# Nanobody substitutions against a DUF7683 domain

The nanobody covered a surface of strands and loops on a DUF7683 domain-containing protein from the Rhizobium/Agrobacterium group, where exposed aromatic rings lay among acidic side chains. All structures and outcomes here were computed rather than measured, and real binding may differ.

Target sequence: MQKVERYIASFEKTGSRLLIKKVRIPGDDLEYLKTIFAVKDDDPCMYDYYDLTEDLAEKLIERYGFEFSFSEFDYALGAEAV

Starting nanobody (VHH): QVQLVESGGGLVQAGGTLKLSCAASGSILRFIFMAWYRQAPGKQRELVASISGGGNTIYADSVKGRFTISKDNAENTLYLRMNSLKPEDTAVYYCKAAELRGGRFYDYWGQGTQVTVSS

Co-folded model of the target and the binder:
């Protein structure tokens, strides 16, 4: 498996919908992420983007202490090569 | 409404080079994610390479150092340059793009292009 850093990406809800912020998920926590996201069969390493619902966000707050504002932003889990 | 059309596949001998193209019917600036997947006979489809809207790339270990993903925003085209091809690279290669619309991600797939690498 290629080494990657995982992050929660924030996107503006309107306008350009550009990625405006990335918050790193500490360590290599792939196995935990697989327990809360519906992992695609053809992406077992979770290299694709996965949208973050408010229900899933509560789990991430509990585990990592992230902050979310779903009134202003959409969020997704992403990966970048190191 | 988005159409993705792959081209550039074919038969090549091991060690050879191919360049795949994926032409989009509209601006690719709308996509936050584009990728190449492949499916070999009797195998699950797998991610080969991806590129984010910001240009960050990821490669499967099996192709890293041999394949290069790129895009041309002006031509609305995604590319995969495949060097040092091996028989195990034989597969149908699919273009994928994702956009965020109304708080939801929507995936678009091309029809695939066959790559066959002979020993």
């Amino acid at each position: 498996m290629q080494k990657v850093e995982r992050y929660i990406a924030s996107f503006e809800k309107t306008g350009s919908r550009l990625l405006i912020k990335k918050v790193r998920i500490p360590g290599d926590d792939l196995e935990y992420l697989k327990t809360i996201f519906a992992v695609k069969d053809d992406d077992p390493c979770m290299y694709d983007y996965y949208d973050l619902t408010e229900d899933l966000a509560e789990k991430l707050i509990e585990r990592y202490g992230f902050e979310f504002s779903f009134s202003e932003f959409d969020y997704a889990l992403g990966a970048e090569a190191v | 409404q988005v159409q993705l059309v792959e081209s550039g596949g074919g038969l090549v001998q091991a060690g050879g080079t191919l360049k795949l193209s994926c032409a989009a019917s509209g601006s690719i600036l709308r996509f936050i994610f584009m990728a190449w997947y492949r499916q070999a006979p009797g195998k699950q489809r797998e991610l080969v390479a991806s590129i984010s809207g910001g240009g960050n790339t990821i490669y499967a270990d099996s192709v890293k150092g041999r394949f290069t993903i790129s895009k041309d925003n002006a031509e609305n085209t995604l590319y995969l340059r495949m060097n040092s091809l091996k028989p195990e690279d034989t597969a149908v290669y699919y273009c994928k793009a994702a956009e965020l619309r109304g708080g939801r991600f929507y995936d678009y797939w091309g029809q695939g292009t066959q790559v066959t690498v002979s020993s």

Residues were numbered sequentially along each chain, not by an antibody scheme. Every substitution was made in the binder, and each step was compared with the current lead, the best design up to that point.

At the start, the binder's CDR1 and CDR3 rested on target Phe11 and on the loop carrying Asp48, Tyr49 and Asp51. CDR2 reached target Gln2, Tyr47 and Glu80, while framework residues Tyr37 and Arg45 met target Asp42.

## Around target Phe11 and the Tyr49 loop

In step 1, the predicted binding outlook for Leu100Ile was negative. This CDR3 leucine had packed against target Phe11 and Asp74 and made a backbone hydrogen bond to Arg17. The variant could not be placed reliably on the target. Isoleucine branches closer to the backbone, which may have fitted poorly in the starting design.

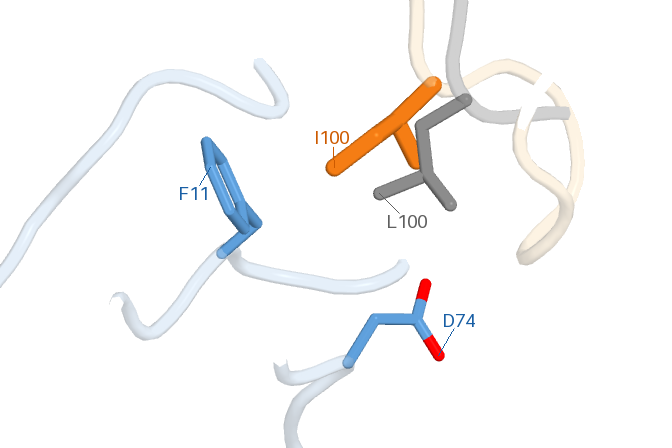
Leu100Ile beside target Phe11 and Asp74, with the old side chain in gray, the new one in orange and target residues in blue. Throughout, dashed lines are the polar contacts of just the one model drawn; the text follows the consensus of the predictions, so the two can differ.

Step 2, Phe33Tyr, made the binder inferior to the current lead in predicted binding. The CDR1 phenylalanine had lain against target Asp48 and Tyr49, whereas tyrosine gave no dependable complex. The added hydroxyl may have lacked room or a hydrogen-bonding partner.

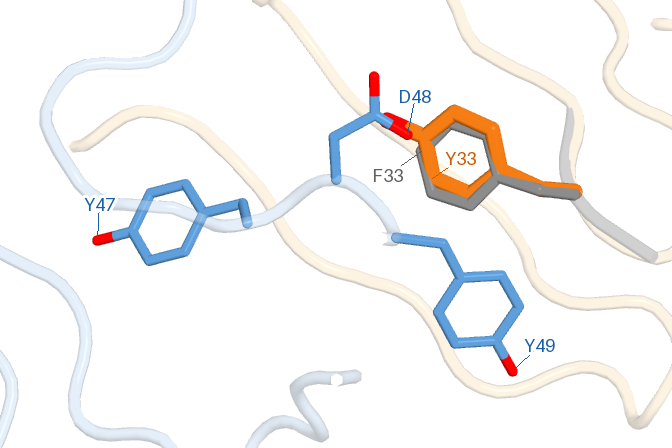
Phe33Tyr near target Tyr47, Asp48 and Tyr49.

With Phe33Met, Met34Val and Asp107Thr introduced in step 3, predicted affinity fell. The ring against target Asp48 and Tyr49 became a flexible chain. Met34 in CDR1 had made no consistent target contact, and Asp107 in CDR3 had only grazed target Lys40. The variant's placement was uncertain, and the three effects could not be separated.

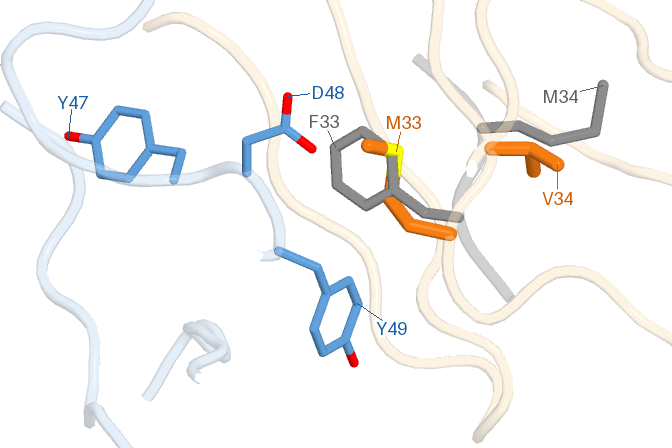
Phe33Met and Met34Val with target Tyr47, Asp48 and Tyr49.

Relative to the current lead, the step 4 combination of Phe33Trp, Leu100Ile and Gly103Ala was expected to bind worse. It enlarged the ring on target Tyr49, reshaped the side chain on Phe11 and added a methyl group where CDR3 brushed Asp74. No reliable binding mode emerged. Leu100Ile had already been unfavorable alone, so the result said little about the other two.

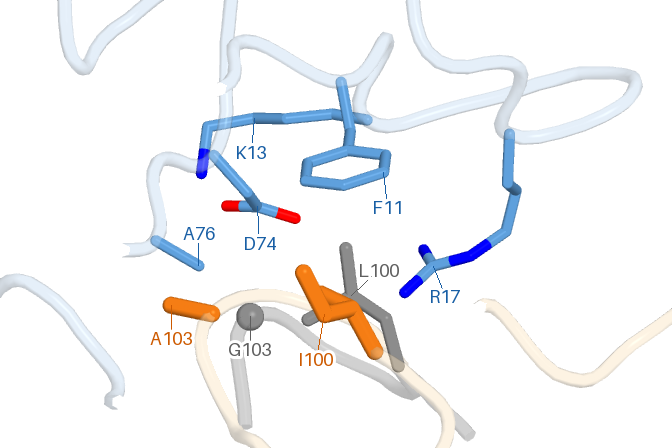
Leu100Ile and Gly103Ala near target Phe11, Arg17 and Asp74.

With Lys96Asp in place in step 5, the binder was predicted to bind less well. This CDR3 lysine had formed a salt bridge with target Asp48 while sitting near the like-charged Lys40. Aspartate could not keep that bridge, and the complex became uncertain. The attraction to Asp48 apparently mattered more than the repulsion from Lys40.

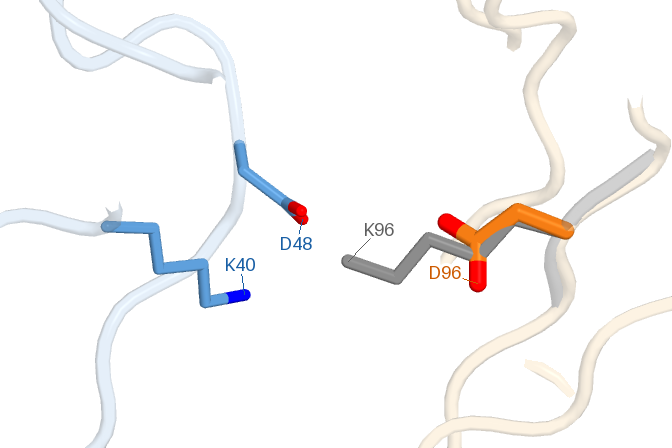
Lys96Asp with target Lys40 and Asp48, the variant laid onto the earlier design's pose.

Step 6, Phe33Trp alone, seemed to diminish predicted affinity. The packing on target Asp48 and Tyr49 gave way to an unresolved binding mode. Tryptophan is aromatic, but its double ring was perhaps too bulky here.

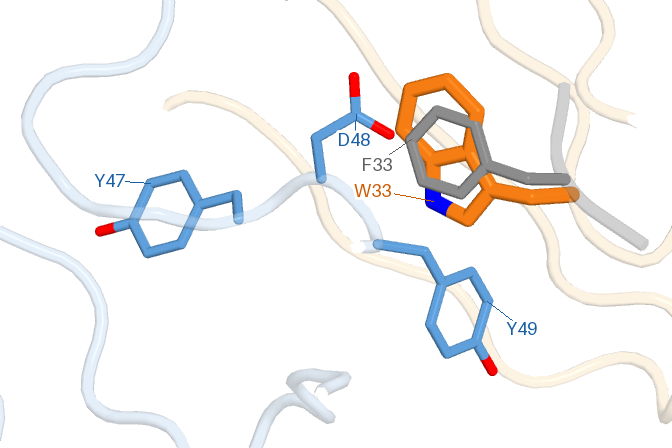
Phe33Trp beside target Tyr47, Asp48 and Tyr49.

The computed outlook for Phe33Leu in step 7 was negative. Leucine kept the position hydrophobic but offered no flat face to target Asp48 and Tyr49, and the variant was not placed with confidence. Since larger and smaller replacements both fared worse, the site appeared to select for phenylalanine's particular shape.

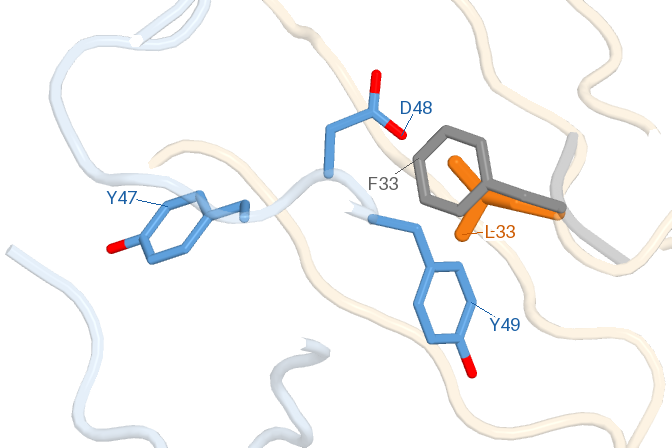
Phe33Leu next to target Tyr47, Asp48 and Tyr49.

## The flanks at target Tyr47 and Asp51

Step 8 combined Ile32Leu, Ile58His and Phe105Val, leaving the binder inferior to the current lead in predicted binding. Ile32 in CDR1 had touched target Phe11, Ile58 in CDR2 had covered Tyr47, Ala79 and Glu80, and Phe105 in CDR3 had rested on Tyr49, Asp51 and Ala76. No trustworthy complex remained. Added polarity at 58 or lost reach at 105 could have contributed, but neither was isolated.

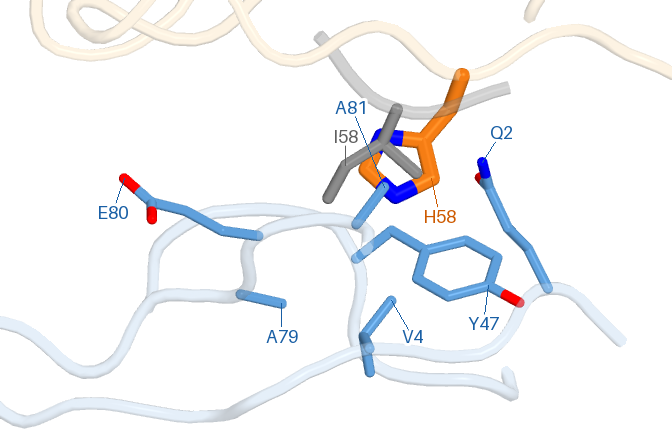
Ile58His among target Gln2, Val4, Tyr47 and Glu80.

With Phe105Met introduced in step 9, predicted affinity rose sharply. Methionine gave up the contact with target Ala76, kept the packing on Tyr49 and Asp51, and added a backbone hydrogen bond to Asp51. Elsewhere, binder Gly103 gained a backbone hydrogen bond to target Asp74, Asn56 hydrogen-bonded to Glu80, and Phe33 reached Tyr47. The slimmer, flexible side chain may have let CDR3 settle closer. This variant became the current lead.

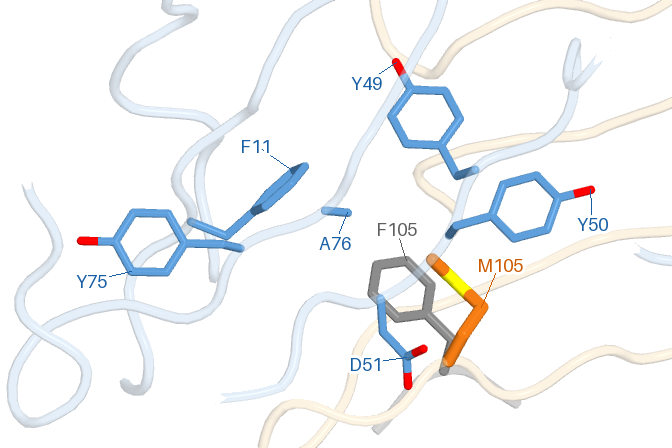
Phe105Met with target Tyr49, Asp51 and Ala76.

Step 10, comprising Ile32Val, Ile58Phe and Leu100Ile, was expected to bind better than the current lead. Val32 stayed on target Phe11 and exchanged Tyr49 for Arg17. Phe58 kept target Val4, Tyr47 and Glu80 and traded Ala79 for Gln2, which binder Asp61 now also packed against and hydrogen-bonded. Ile100 left target Phe11, retained Asp74 and made a backbone hydrogen bond to Arg17. Binder Asn56 lost target Glu80, and Phe33 lost Tyr47.

The larger ring at 58 may have secured this flank, although no substitution could be credited alone. All three were carried forward, including Leu100Ile, whose effect evidently depended on its setting or was outweighed by the others.

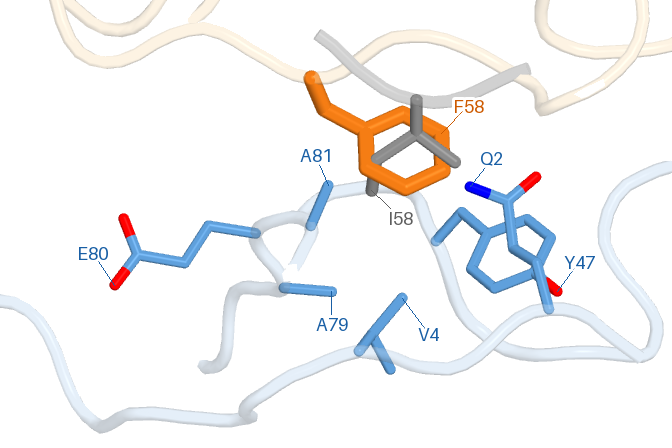
Ile58Phe among target Gln2, Val4, Tyr47 and Glu80.

## The target surface facing CDR2

With Ser52Gly in place in step 11, the binder was predicted to bind far worse. Serine had packed against target Tyr49, which glycine scarcely reached. Binder Asn56 gained a hydrogen bond to target Tyr7 and Ile100 regained Phe11, while Val32 lost Arg17 and Phe58 lost Glu80. Removing the side chain plausibly left a gap beside Tyr49 and loosened CDR2.

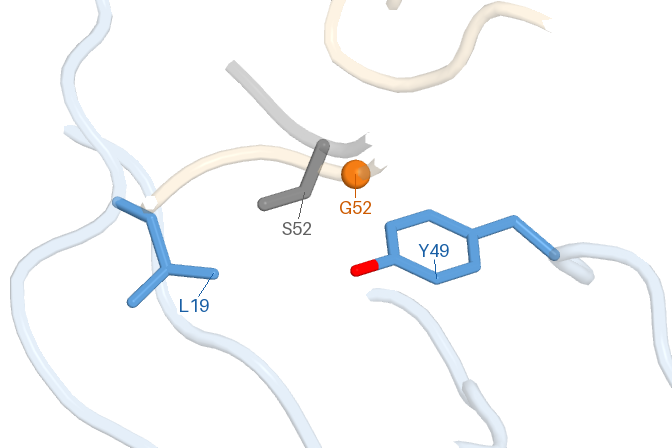
Ser52Gly near target Leu19 and Tyr49.

Step 12, Gly54Asp, seemed to enhance predicted affinity. The glycine had only skimmed target Leu18 and Leu19, whereas aspartate packed on Leu19 and formed a salt bridge with Lys22. Binder Val32 returned to target Tyr49, Ile100 to Phe11 and Asn56 to its hydrogen bond with Glu80. Val32 lost Arg17 and Phe58 lost Glu80, just as in step 11, so those losses were unlikely to have decided either outcome. The new charge pair was the likely benefit, and Asp54 joined the current lead.

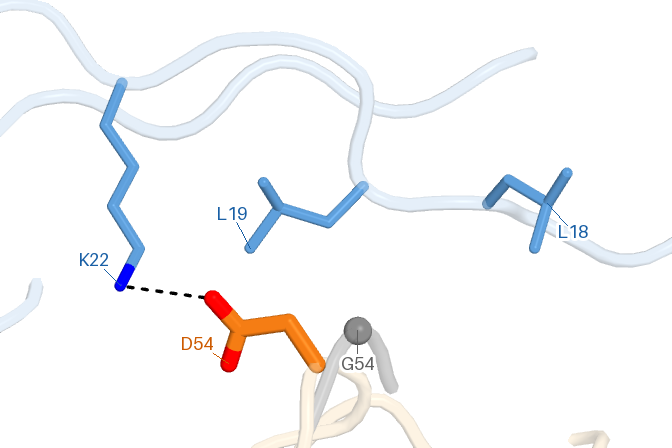
Gly54Asp with target Leu18, Leu19 and Lys22.

The predicted outlook for Tyr59Arg in step 13 was neutral. Both residues hydrogen-bonded to target Gln2 through the backbone, which probably explained the tolerance. Binder Leu47 lost its packing on target Tyr47 at little apparent cost. The current lead kept Tyr59.

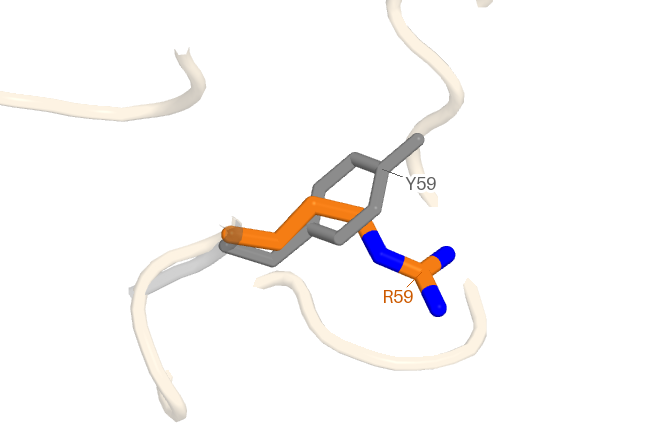
Tyr59Arg, with no target residue close enough to be drawn.

## The target's aromatic contacts and their charged neighbors

Step 14 introduced Val32Ile, Phe58Lys and Met105Phe, making the binder far inferior to the current lead in predicted binding. It enlarged the side chain on target Phe11 and Tyr49, put a charge against Val4 and Tyr47, and restored the ring beside Asp51. The binding mode became uncertain. Reversing the favorable substitution of step 9 probably contributed, though its share was unknown.

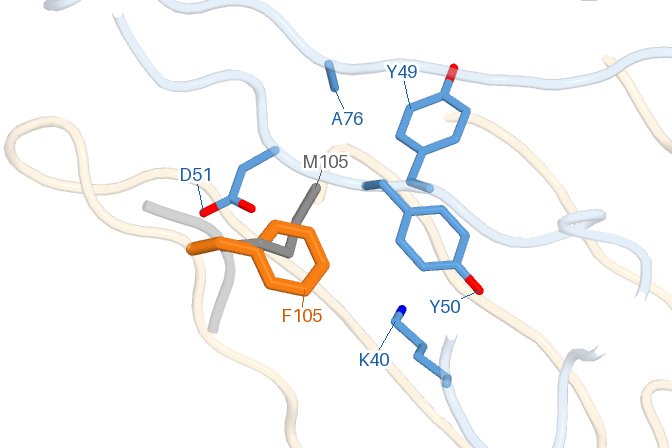
Met105Phe near target Tyr49, Asp51 and Ala76, the variant laid onto the earlier design's pose.

With Phe58Asp introduced in step 15, predicted affinity fell steeply. The ring had covered target Gln2, Val4 and Tyr47, and no credible placement was found without it. A short, charged side chain would cover this largely nonpolar patch poorly and might be repelled by nearby Glu80.

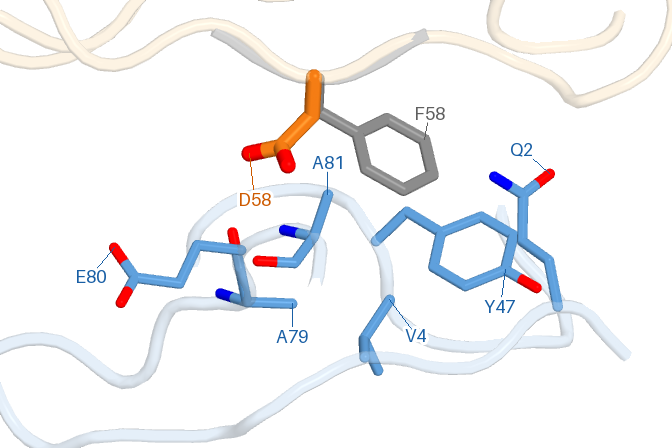
Phe58Asp near target Val4, Tyr47 and Glu80, the variant laid onto the earlier design's pose.

Relative to the current lead, step 16, with Leu29Asp, Phe33Ser and Arg104Leu, was expected to bind far worse. Leu29 in CDR1 had made only glancing contact with target Ser16. The other substitutions removed the ring on target Asp48 and Tyr49 and a CDR3 salt bridge to Asp51. No reliable complex was obtained, and either loss could have been responsible.

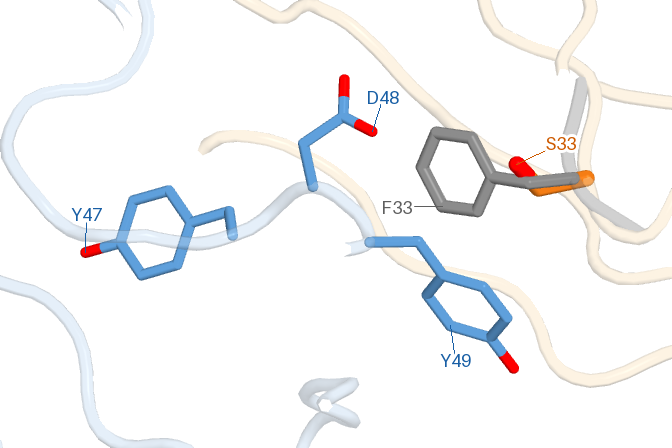
Phe33Ser beside target Tyr47, Asp48 and Tyr49, the variant laid onto the earlier design's pose.

## The assembled interface

The best design came from step 12 and carried Ile32Val, Gly54Asp, Ile58Phe, Leu100Ile and Phe105Met. It was predicted to bind far better than the starting nanobody, with a confidently modelled interface.

Final sequence: QVQLVESGGGLVQAGGTLKLSCAASGSILRFVFMAWYRQAPGKQRELVASISGDGNTFYADSVKGRFTISKDNAENTLYLRMNSLKPEDTAVYYCKAAEIRGGRMYDYWGQGTQVTVSS

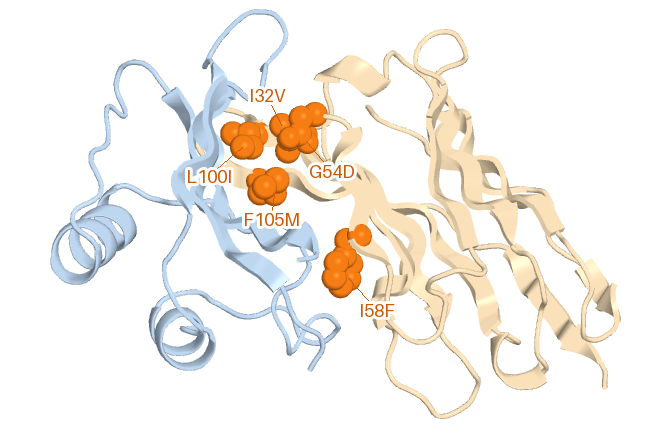
The whole final complex, with the target in pale blue, the binder in pale orange and side chains that differ from the start as orange spheres.

The predictions favored closely fitted packing on the target's aromatic residues. Around target Tyr49, they preferred phenylalanine at binder position 33, serine over glycine at 52 and methionine over phenylalanine at 105. The patch at target Val4 and Tyr47 suited a hydrophobic residue at 58. Val32 and Ile100 covered target Phe11, although both were supported only in combination.

The favored design also matched the surrounding charges. Binder Lys96 paired with target Asp48 and Asp54 with Lys22, each supported by a single substitution. Binder Arg45, Arg104 and Asp107 paired with target Asp42, Asp51 and Lys40, respectively, but were not tested individually. Position 59, which bound through its backbone, tolerated arginine. The predictions argued against replacing Phe33, putting aspartate at 58 or 96, and removing the side chain at 52.